Substitutions in a minibinder designed against a DUF1871 family protein

The starting design is a 94-residue helical minibinder directed at a DUF1871 family protein from Alphaproteobacteria.

Target sequence: MTVNFRSVRAILWRDWDPIGCGVPEDEYDDYVPPVVAMLTQGKTRADVADYLRVTAAETIACPVSEEKLALVLDKLFALKGTNA

Starting design: SARERLFRRRAAEARESLREVRERLARKAEEAARASAALRRRVERGEEELEWYERGIEIWIEEIREEAESEEEVERAFANMMEALERLAKRILN

Modelled complex:
Amino acid sequence: MTVNFRSVRAILWRDWDPIGCGVPEDEYDDYVPPVVAMLTQGKTRADVADYLRVTAAETIACPVSEEKLALVLDKLFALKGTNA
Amino acid sequence: SARERLFRRRAAEARESLREVRERLARKAEEAARASAALRRRVERGEEELEWYERGIEIWIEEIREEAESEEEVERAFANMMEALERLAKRILN
């Protein structure tokens, strides 16, 4: 898998999902480009975690647990380690 | 081809719309410099998010170029992109 819009969208919708109420697949699309850019431009796991944590807690007002966030970051950073 | 011309036109429109959001945020930043620390921090977070959005949208545009196989798919993909951009703009300009 590669770092692209579709892959990151799926992870944010399925796994991050701070609202958690069966939102549509495009609900978080405005957060996808920043995450794609951060992953492709070498931001650290902590930097991406901060963005998603703060966005969920402050912008969306639905904080996510650190356990959920860790799993989301595992999946996001696995996109970079994809096969060829 | 007609698909390629449509793609180029819609990509240019998306980039122009994003530049307009950048310009509006810059004016808001000037206002925030004269206002409260809370407003200034909100604008600074928006500026950082917009910078990363600007970088990421290019990857999304390229994905559309590679994957959309018809004029209808190009239109739908860019309509979705413009809706996401409108949501970003609304929250960082408020």

The binder's helix 2 lies across a largely nonpolar target surface that includes F5, P33, P34, V36 and A37, while helix 3 faces the target's acidic D26, D29 and D30. All structures and binding effects described here are computed, and none is measured. Each mutant is made from, and compared with, the best design so far, called the parent sequence. Substituted residues are always the binder's.

(1) R45->K/W52->M/R55->G/N80->E. R45 grazes target E58, and W52 rests on target P34, A37, M38, Q41 and K43. R55 and N80 hydrogen-bond to target Q41 and D29, respectively. Predicted binding is much weaker, and no reliable complex emerges. Methionine probably cannot replace the broad tryptophan ring, and glycine both removes a hydrogen-bonding side chain and loosens the helix.

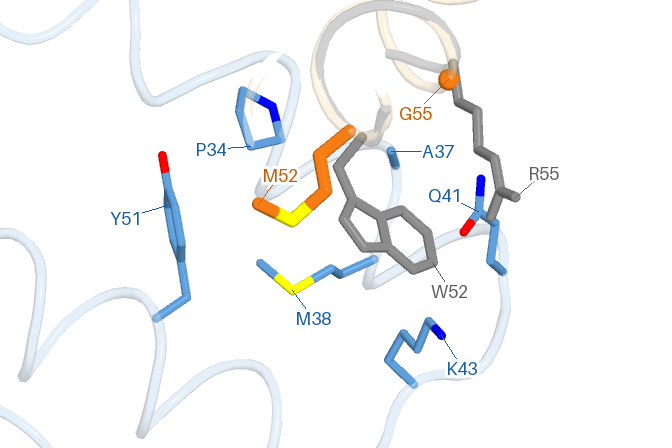
W52->M/R55->G near target P34, A37, M38 and Q41, with old side chains in gray, new ones in orange and target residues in blue. The close-ups each come from a single predicted structure, whose polar contacts are dashed; the text goes by what most predictions agree on, which may be fewer bonds.

(2) R45->A/R55->P/I59->M/N80->D. Three of these positions recur, joined by I59, which lies against target V36 and T40. The predicted effect is strongly negative, with no dependable placement of the binder. Proline may distort helix 2, and aspartate at 80 could repel target D29.

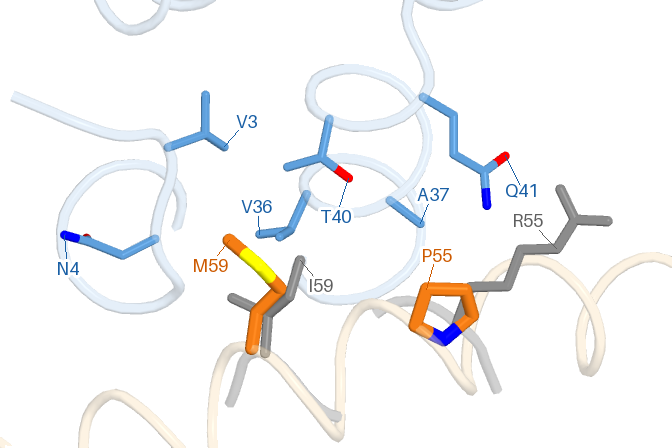
I59->M/R55->P beside target V36, A37, T40 and Q41.

(3) E63->Y/R87->Y/R91->W. E63 touches target N4 and F5 and hydrogen-bonds to the backbone of F5 and R6. Both arginines form salt bridges with target D30. This mutant is expected to be a much weaker binder, and its position is uncertain. Neutral aromatic rings cannot pair with an acid as arginine does, a likely cost.

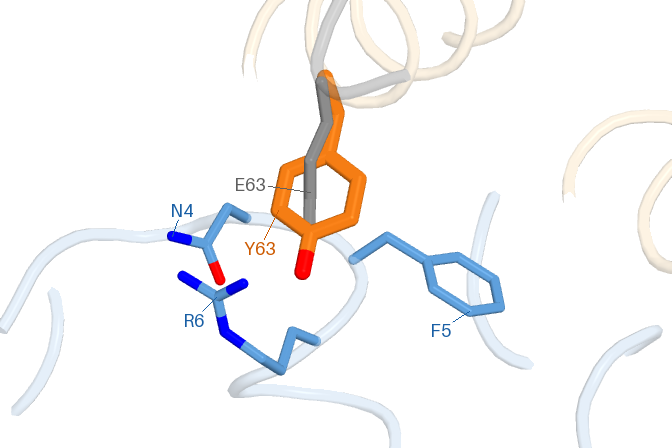
E63->Y, overlaid on the parent's pose, near target N4, F5 and R6.

(4) R55->I/I59->T/R91->D. The old residues contact target Q41, V36/T40 and D30/Y31, respectively. The mutant comes out far behind in the prediction. I55 touches target A37 and Q41 without a hydrogen bond, T59 meets target F5 and V36, and D91 finds no stable partner. Binder E49 also loses target Y51. The missing polar bonds, with an acid now near target D30, plausibly explain the drop.

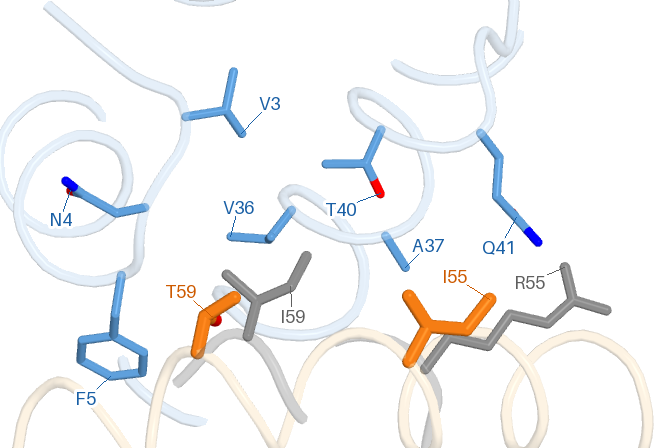
I59->T/R55->I with target F5, V36, A37, T40 and Q41.

(5) R55->H/A84->K/R87->M/R91->H. A84 sits against target D29 and D30, and the arginines bond to target Q41 or D30. Predicted binding is far weaker, without a trustworthy pose. Methionine and mostly neutral histidine are poor partners for D30, and lysine may be too large for position 84.

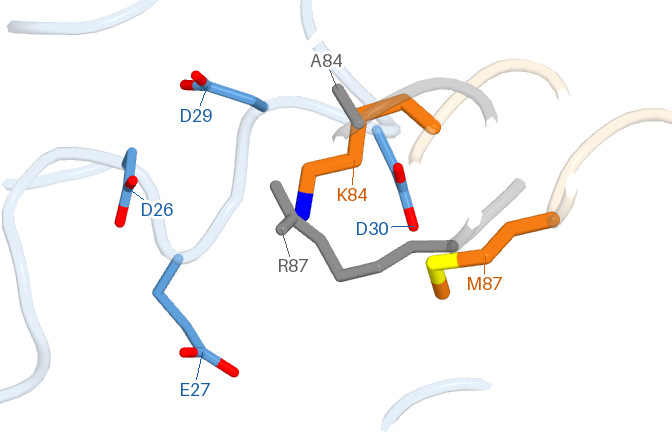
R87->M/A84->K facing target D26, E27, D29 and D30.

(6) A14->V/I59->L/R87->K. A14 makes no lasting target contact, and I59 touches target V36 and T40. R87 pairs with target D30 and hydrogen-bonds to the D26 backbone. The predicted effect is positive, and this mutant becomes the parent sequence. L59 keeps the same partners. K87 gives up the salt bridge but binds the backbone of both target D26 and E27, while binder R45 gains a salt bridge to target E58. Lysine may fit these backbone carbonyls well, and leucine favors helices, but neither effect is isolated.

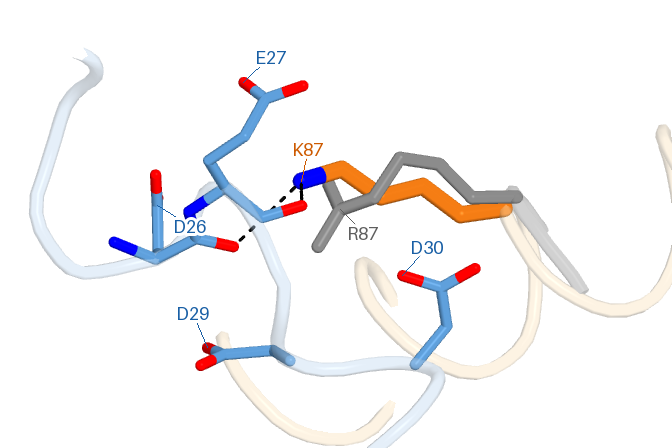
R87->K among target D26, E27, D29 and D30.

(7) E49->G/R55->K/L59->I/E67->D. E49 and R55 hydrogen-bond to target Y51 and Q41, L59 covers target V36 and T40, and E67 pairs with target R6. A much weaker binder is expected. K55, I59 and D67 retain those partners, but G49 merely grazes target P34. The links from binder R45 to target E58 and from binder K87 to the target D26 backbone also disappear. Losing the Y51 contact, along with glycine's flexibility, may unsettle helix 2.

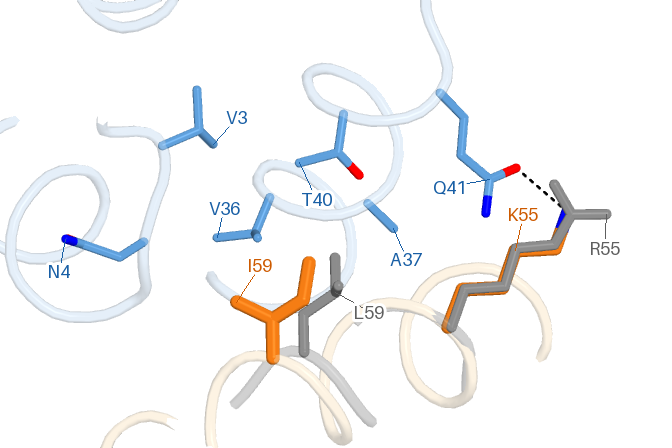
L59->I/R55->K beside target V36, A37, T40 and Q41.

(8) W52->F/Y53->H/L59->I/R91->H. W52 and Y53 flank target P34, with Y53 also reaching target D30 and P33. L59 touches target V36 and T40, and R91 meets target D30, Y31 and T59. The prediction puts this mutant far behind and yields no convincing complex. Smaller rings probably cover the prolines less well, and histidine is unlikely to sustain the D30 salt bridge.

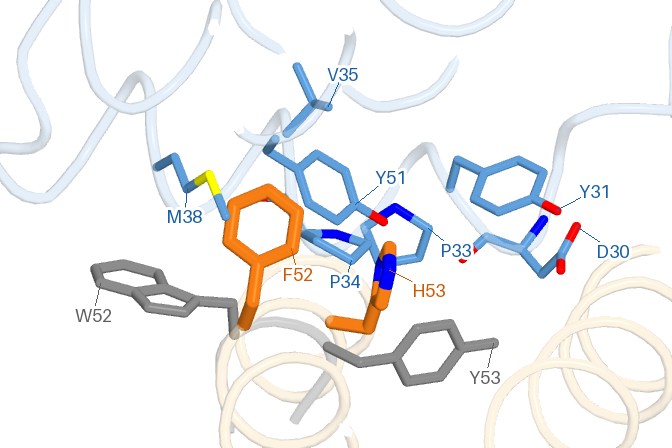
W52->F/Y53->H, overlaid on the parent's pose, around target D30, P33, P34 and M38.

(9) E48->A/E67->R/E83->T/R91->S. E48 has no regular partner, E83 lies near the like-charged target D26, and E67 and R91 pair with target R6 and D30. Predicted binding is much weaker, and the pose is unresolved. Serine lacks the reach and charge of R91, while R67 may repel target R6.

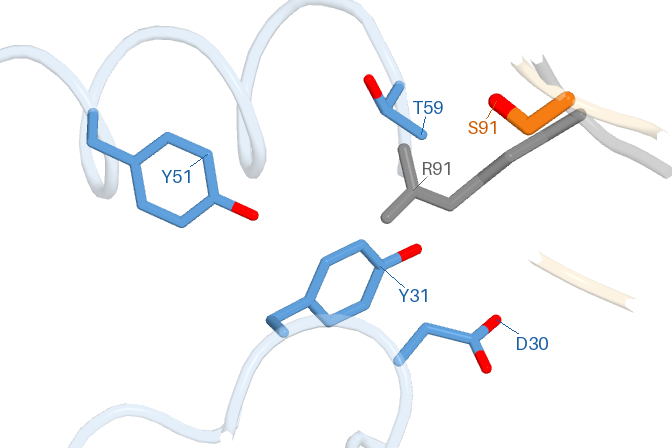
R91->S near target D30, Y31, Y51 and T59.

(10) E67->P/E83->D/K87->R. E67 pairs with target R6, E83 neighbors target D26, and K87 binds the backbone of target D26 and E27. The predicted effect is large and negative. P67 and D83 make no persistent contact, and R87 trades the backbone bonds for a salt bridge to target D30. Binder R45 and E49 lose their bonds to target E58 and Y51. Proline may disturb helix 2, and the new salt bridge apparently does not compensate.

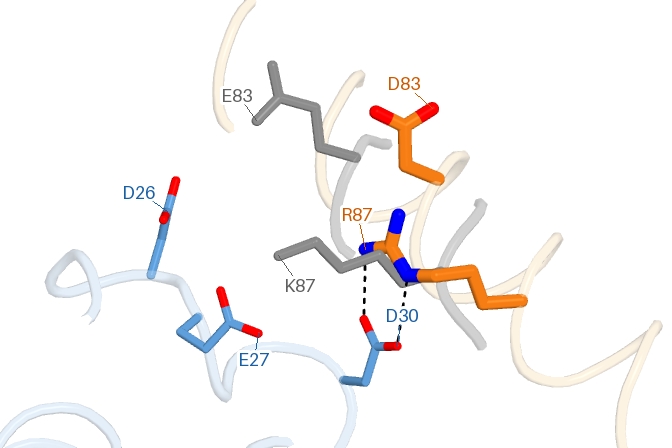
K87->R/E83->D opposite target D26, E27 and D30.

(11) L39->E/W60->F/N80->L/L88->F. W60 lies on target F5 and P33. L39 is out of contact, and N80 and L88 now only skim target R9 and D30. This mutant is expected to be a stronger binder and becomes the parent sequence. F60 keeps F5 alone, and the other three positions remain peripheral. Binder L59 gains target A37, and binder K87 gains a salt bridge to target D26. The smaller ring may let helix 2 seat better, although all four substitutions could contribute.

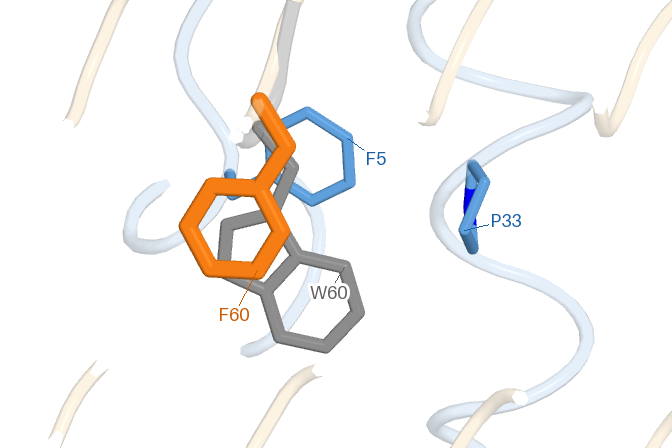
W60->F next to target F5 and P33.

(12) G56->W/L80->W/R91->N. G56 lightly touches target F5, P33 and A37, L80 skims target R9, and R91 meets target D30, Y31 and T59. Predicted binding falls far below that of the parent, with no credible pose. Tryptophan probably finds no room where glycine approaches the target, and asparagine cannot form the D30 salt bridge.

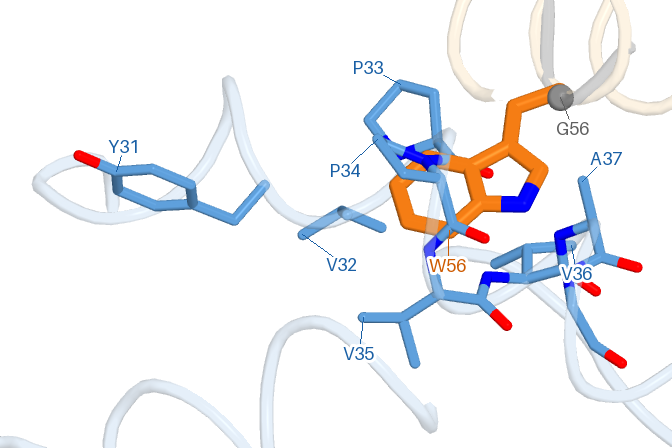
G56->W, overlaid on the parent's pose, near target P33, P34, V36 and A37.

(13) E49->D/F60->S/E67->N. E49 hydrogen-bonds to target Y51, F60 rests on target F5, and E67 by now has no steady partner. The mutant finishes far behind in the prediction. D49 only brushes target P34 and Y51, S60 hardly reaches target F5 and V36, and N67 stays free. Binder L59 also loses target V36. Aspartate appears too short for the hydrogen bond, and serine too small and polar to cover F5.

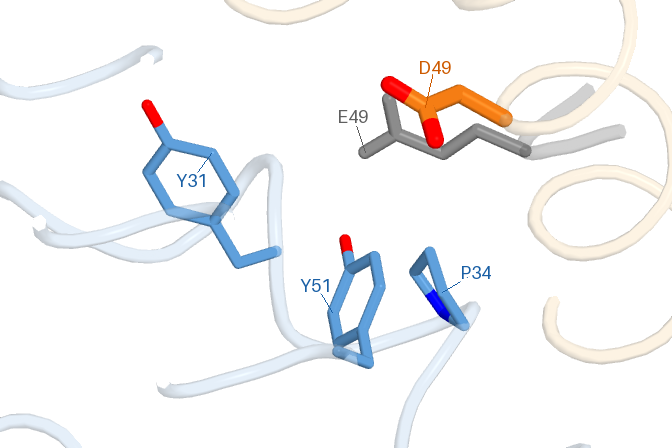
E49->D beside target Y31, P34 and Y51.

(14) E67->G/E83->G/F88->I. E67 is unengaged, E83 sits close to target D26, and F88 grazes target D30. Predicted binding is essentially unchanged, and the parent sequence is retained. Neither glycine contacts the target, and I88 grazes D30 as before. These positions seem tolerant, and removing the like-charge pair brings no evident net gain.

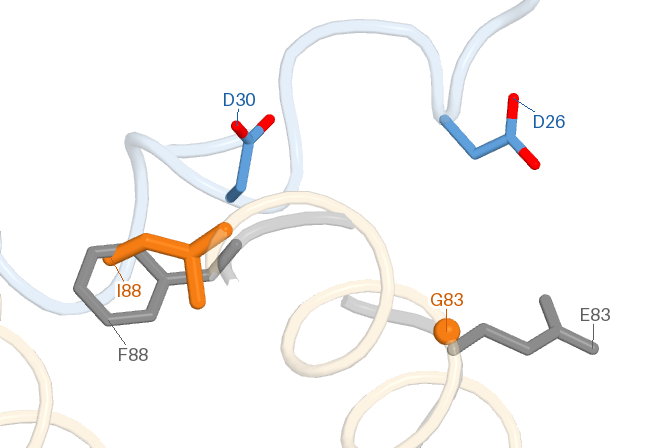
E83->G/F88->I near target D26 and D30.

(15) I57->F/L80->R/A84->D/K87->R. I57 and L80 skim target P33 and R9, A84 touches target D29, and K87 engages target D26 and D30. The predicted effect is strongly negative. F57 still skims P33, and R87 pairs with target D26 and D29. However, R80 now lies near target R9 and D84 against target D29, and these two repulsions probably outweigh the added salt bridge.

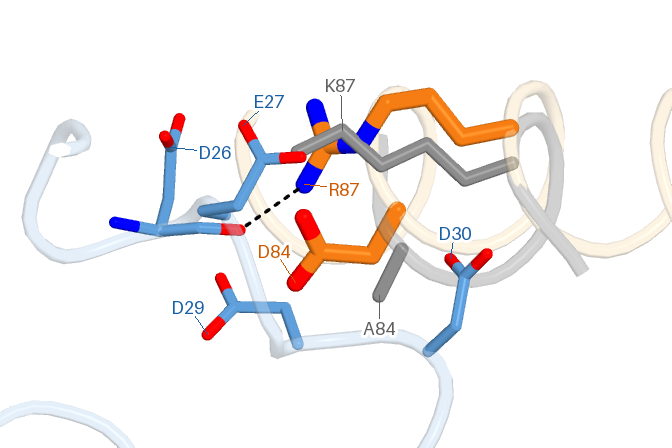
K87->R/A84->D facing target D26, E27, D29 and D30.

(16) R3->V/E31->R/L85->T. None of these residues, two in helix 1 and one in helix 3, keeps contact with the target. The mutant comes out ahead in the prediction and becomes the parent sequence. The new side chains also stay clear, but binder K87 regains the target E27 backbone and binder R91 adds a hydrogen bond to target Y31. A shift in helix packing is possible, though direct contacts do not explain how the gain arises.

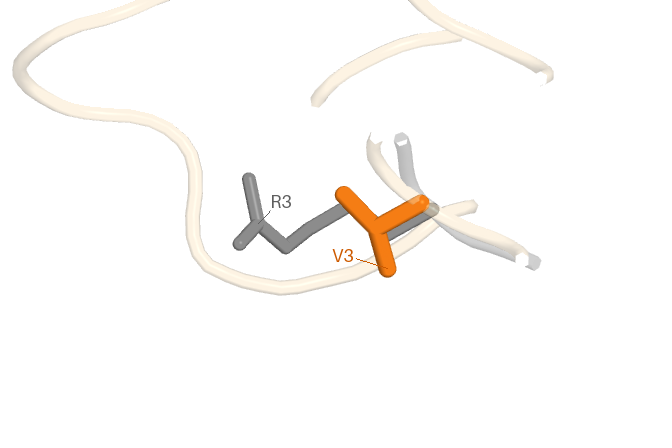
R3->V, with no target residue near enough to be drawn.

(17) Y53->E/L59->V/A84->T. Y53 lies over target D30, P33 and P34, L59 over target V36 and A37, and A84 against target D29. This is expected to be a much weaker binder, and no pose is well supported. Glutamate removes a ring from the prolines and brings negative charge toward D30, while the beta-branched valine and threonine may suit their helices poorly.

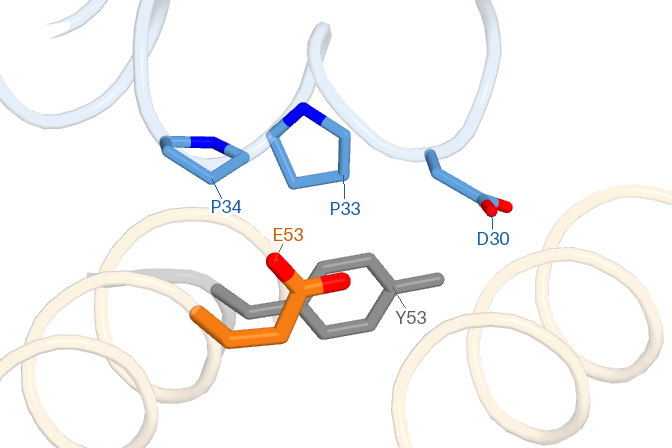
Y53->E with target D30, P33 and P34.

(18) R55->E/I57->K/K87->L. R55 hydrogen-bonds to target Q41, I57 touches target P33, and K87 pairs with target D26 and binds the D26 and E27 backbone. Predicted binding is far weaker, and the binder cannot be placed reliably. Leucine can make none of the polar bonds of K87, and lysine at 57 is probably a poor neighbor for the nonpolar P33.

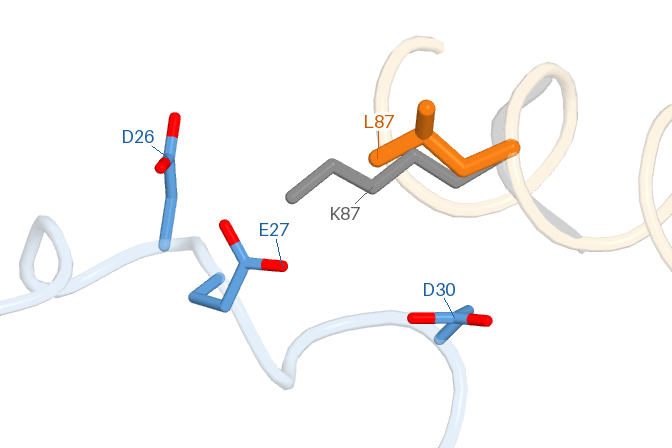
K87->L, overlaid on the parent's pose, near target D26, E27 and D30.

The best design overall is mutant 16, which also carries the substitutions of mutants 6 and 11. Its interface is modelled with confidence, and its predicted binding is much stronger than that of the starting design.

Final design: SAVERLFRRRAAEVRESLREVRERLARKAERAARASAAERRRVERGEEELEWYERGIELFIEEIREEAESEEEVERAFALMMEATEKFAKRILN

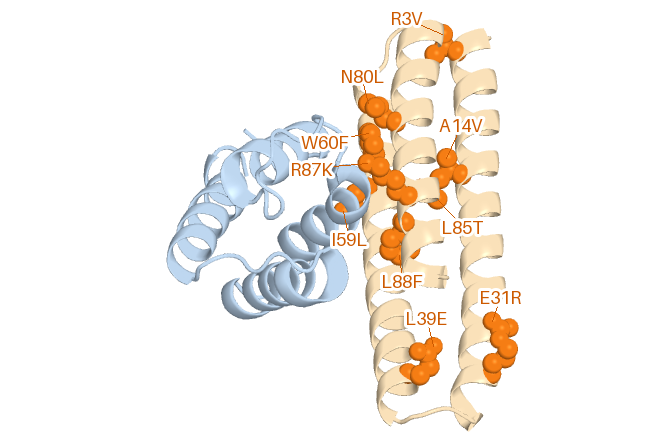
The final complex, with the target in pale blue, the binder in pale orange and side chains that differ from the start as orange spheres.

Since every mutant combines substitutions, the preferences of single positions are inferred. On helix 2, the predictions favor large aromatics, W52 and Y53, around target P33 and P34, with L59 on target V36 and A37 and F60 on target F5. Binder position 56 probably needs to stay small. Long polar side chains border this patch: R45, E49, R55 and E63 reach target E58, Y51, Q41 and the F5 backbone, respectively.

On helix 3, the predictions favor positive charge toward the target's acidic stretch, with K87 at target D26 and E27 and R91 at target D30 and Y31, and a small A84 against target D29. Binder positions 67, 83 and 88 appear more tolerant. The predictions disfavor replacing R55 or R91, shrinking the rings at 52 and 53, shortening E49, putting proline in helix 2, and introducing like charges beside target R9, D29 or D30.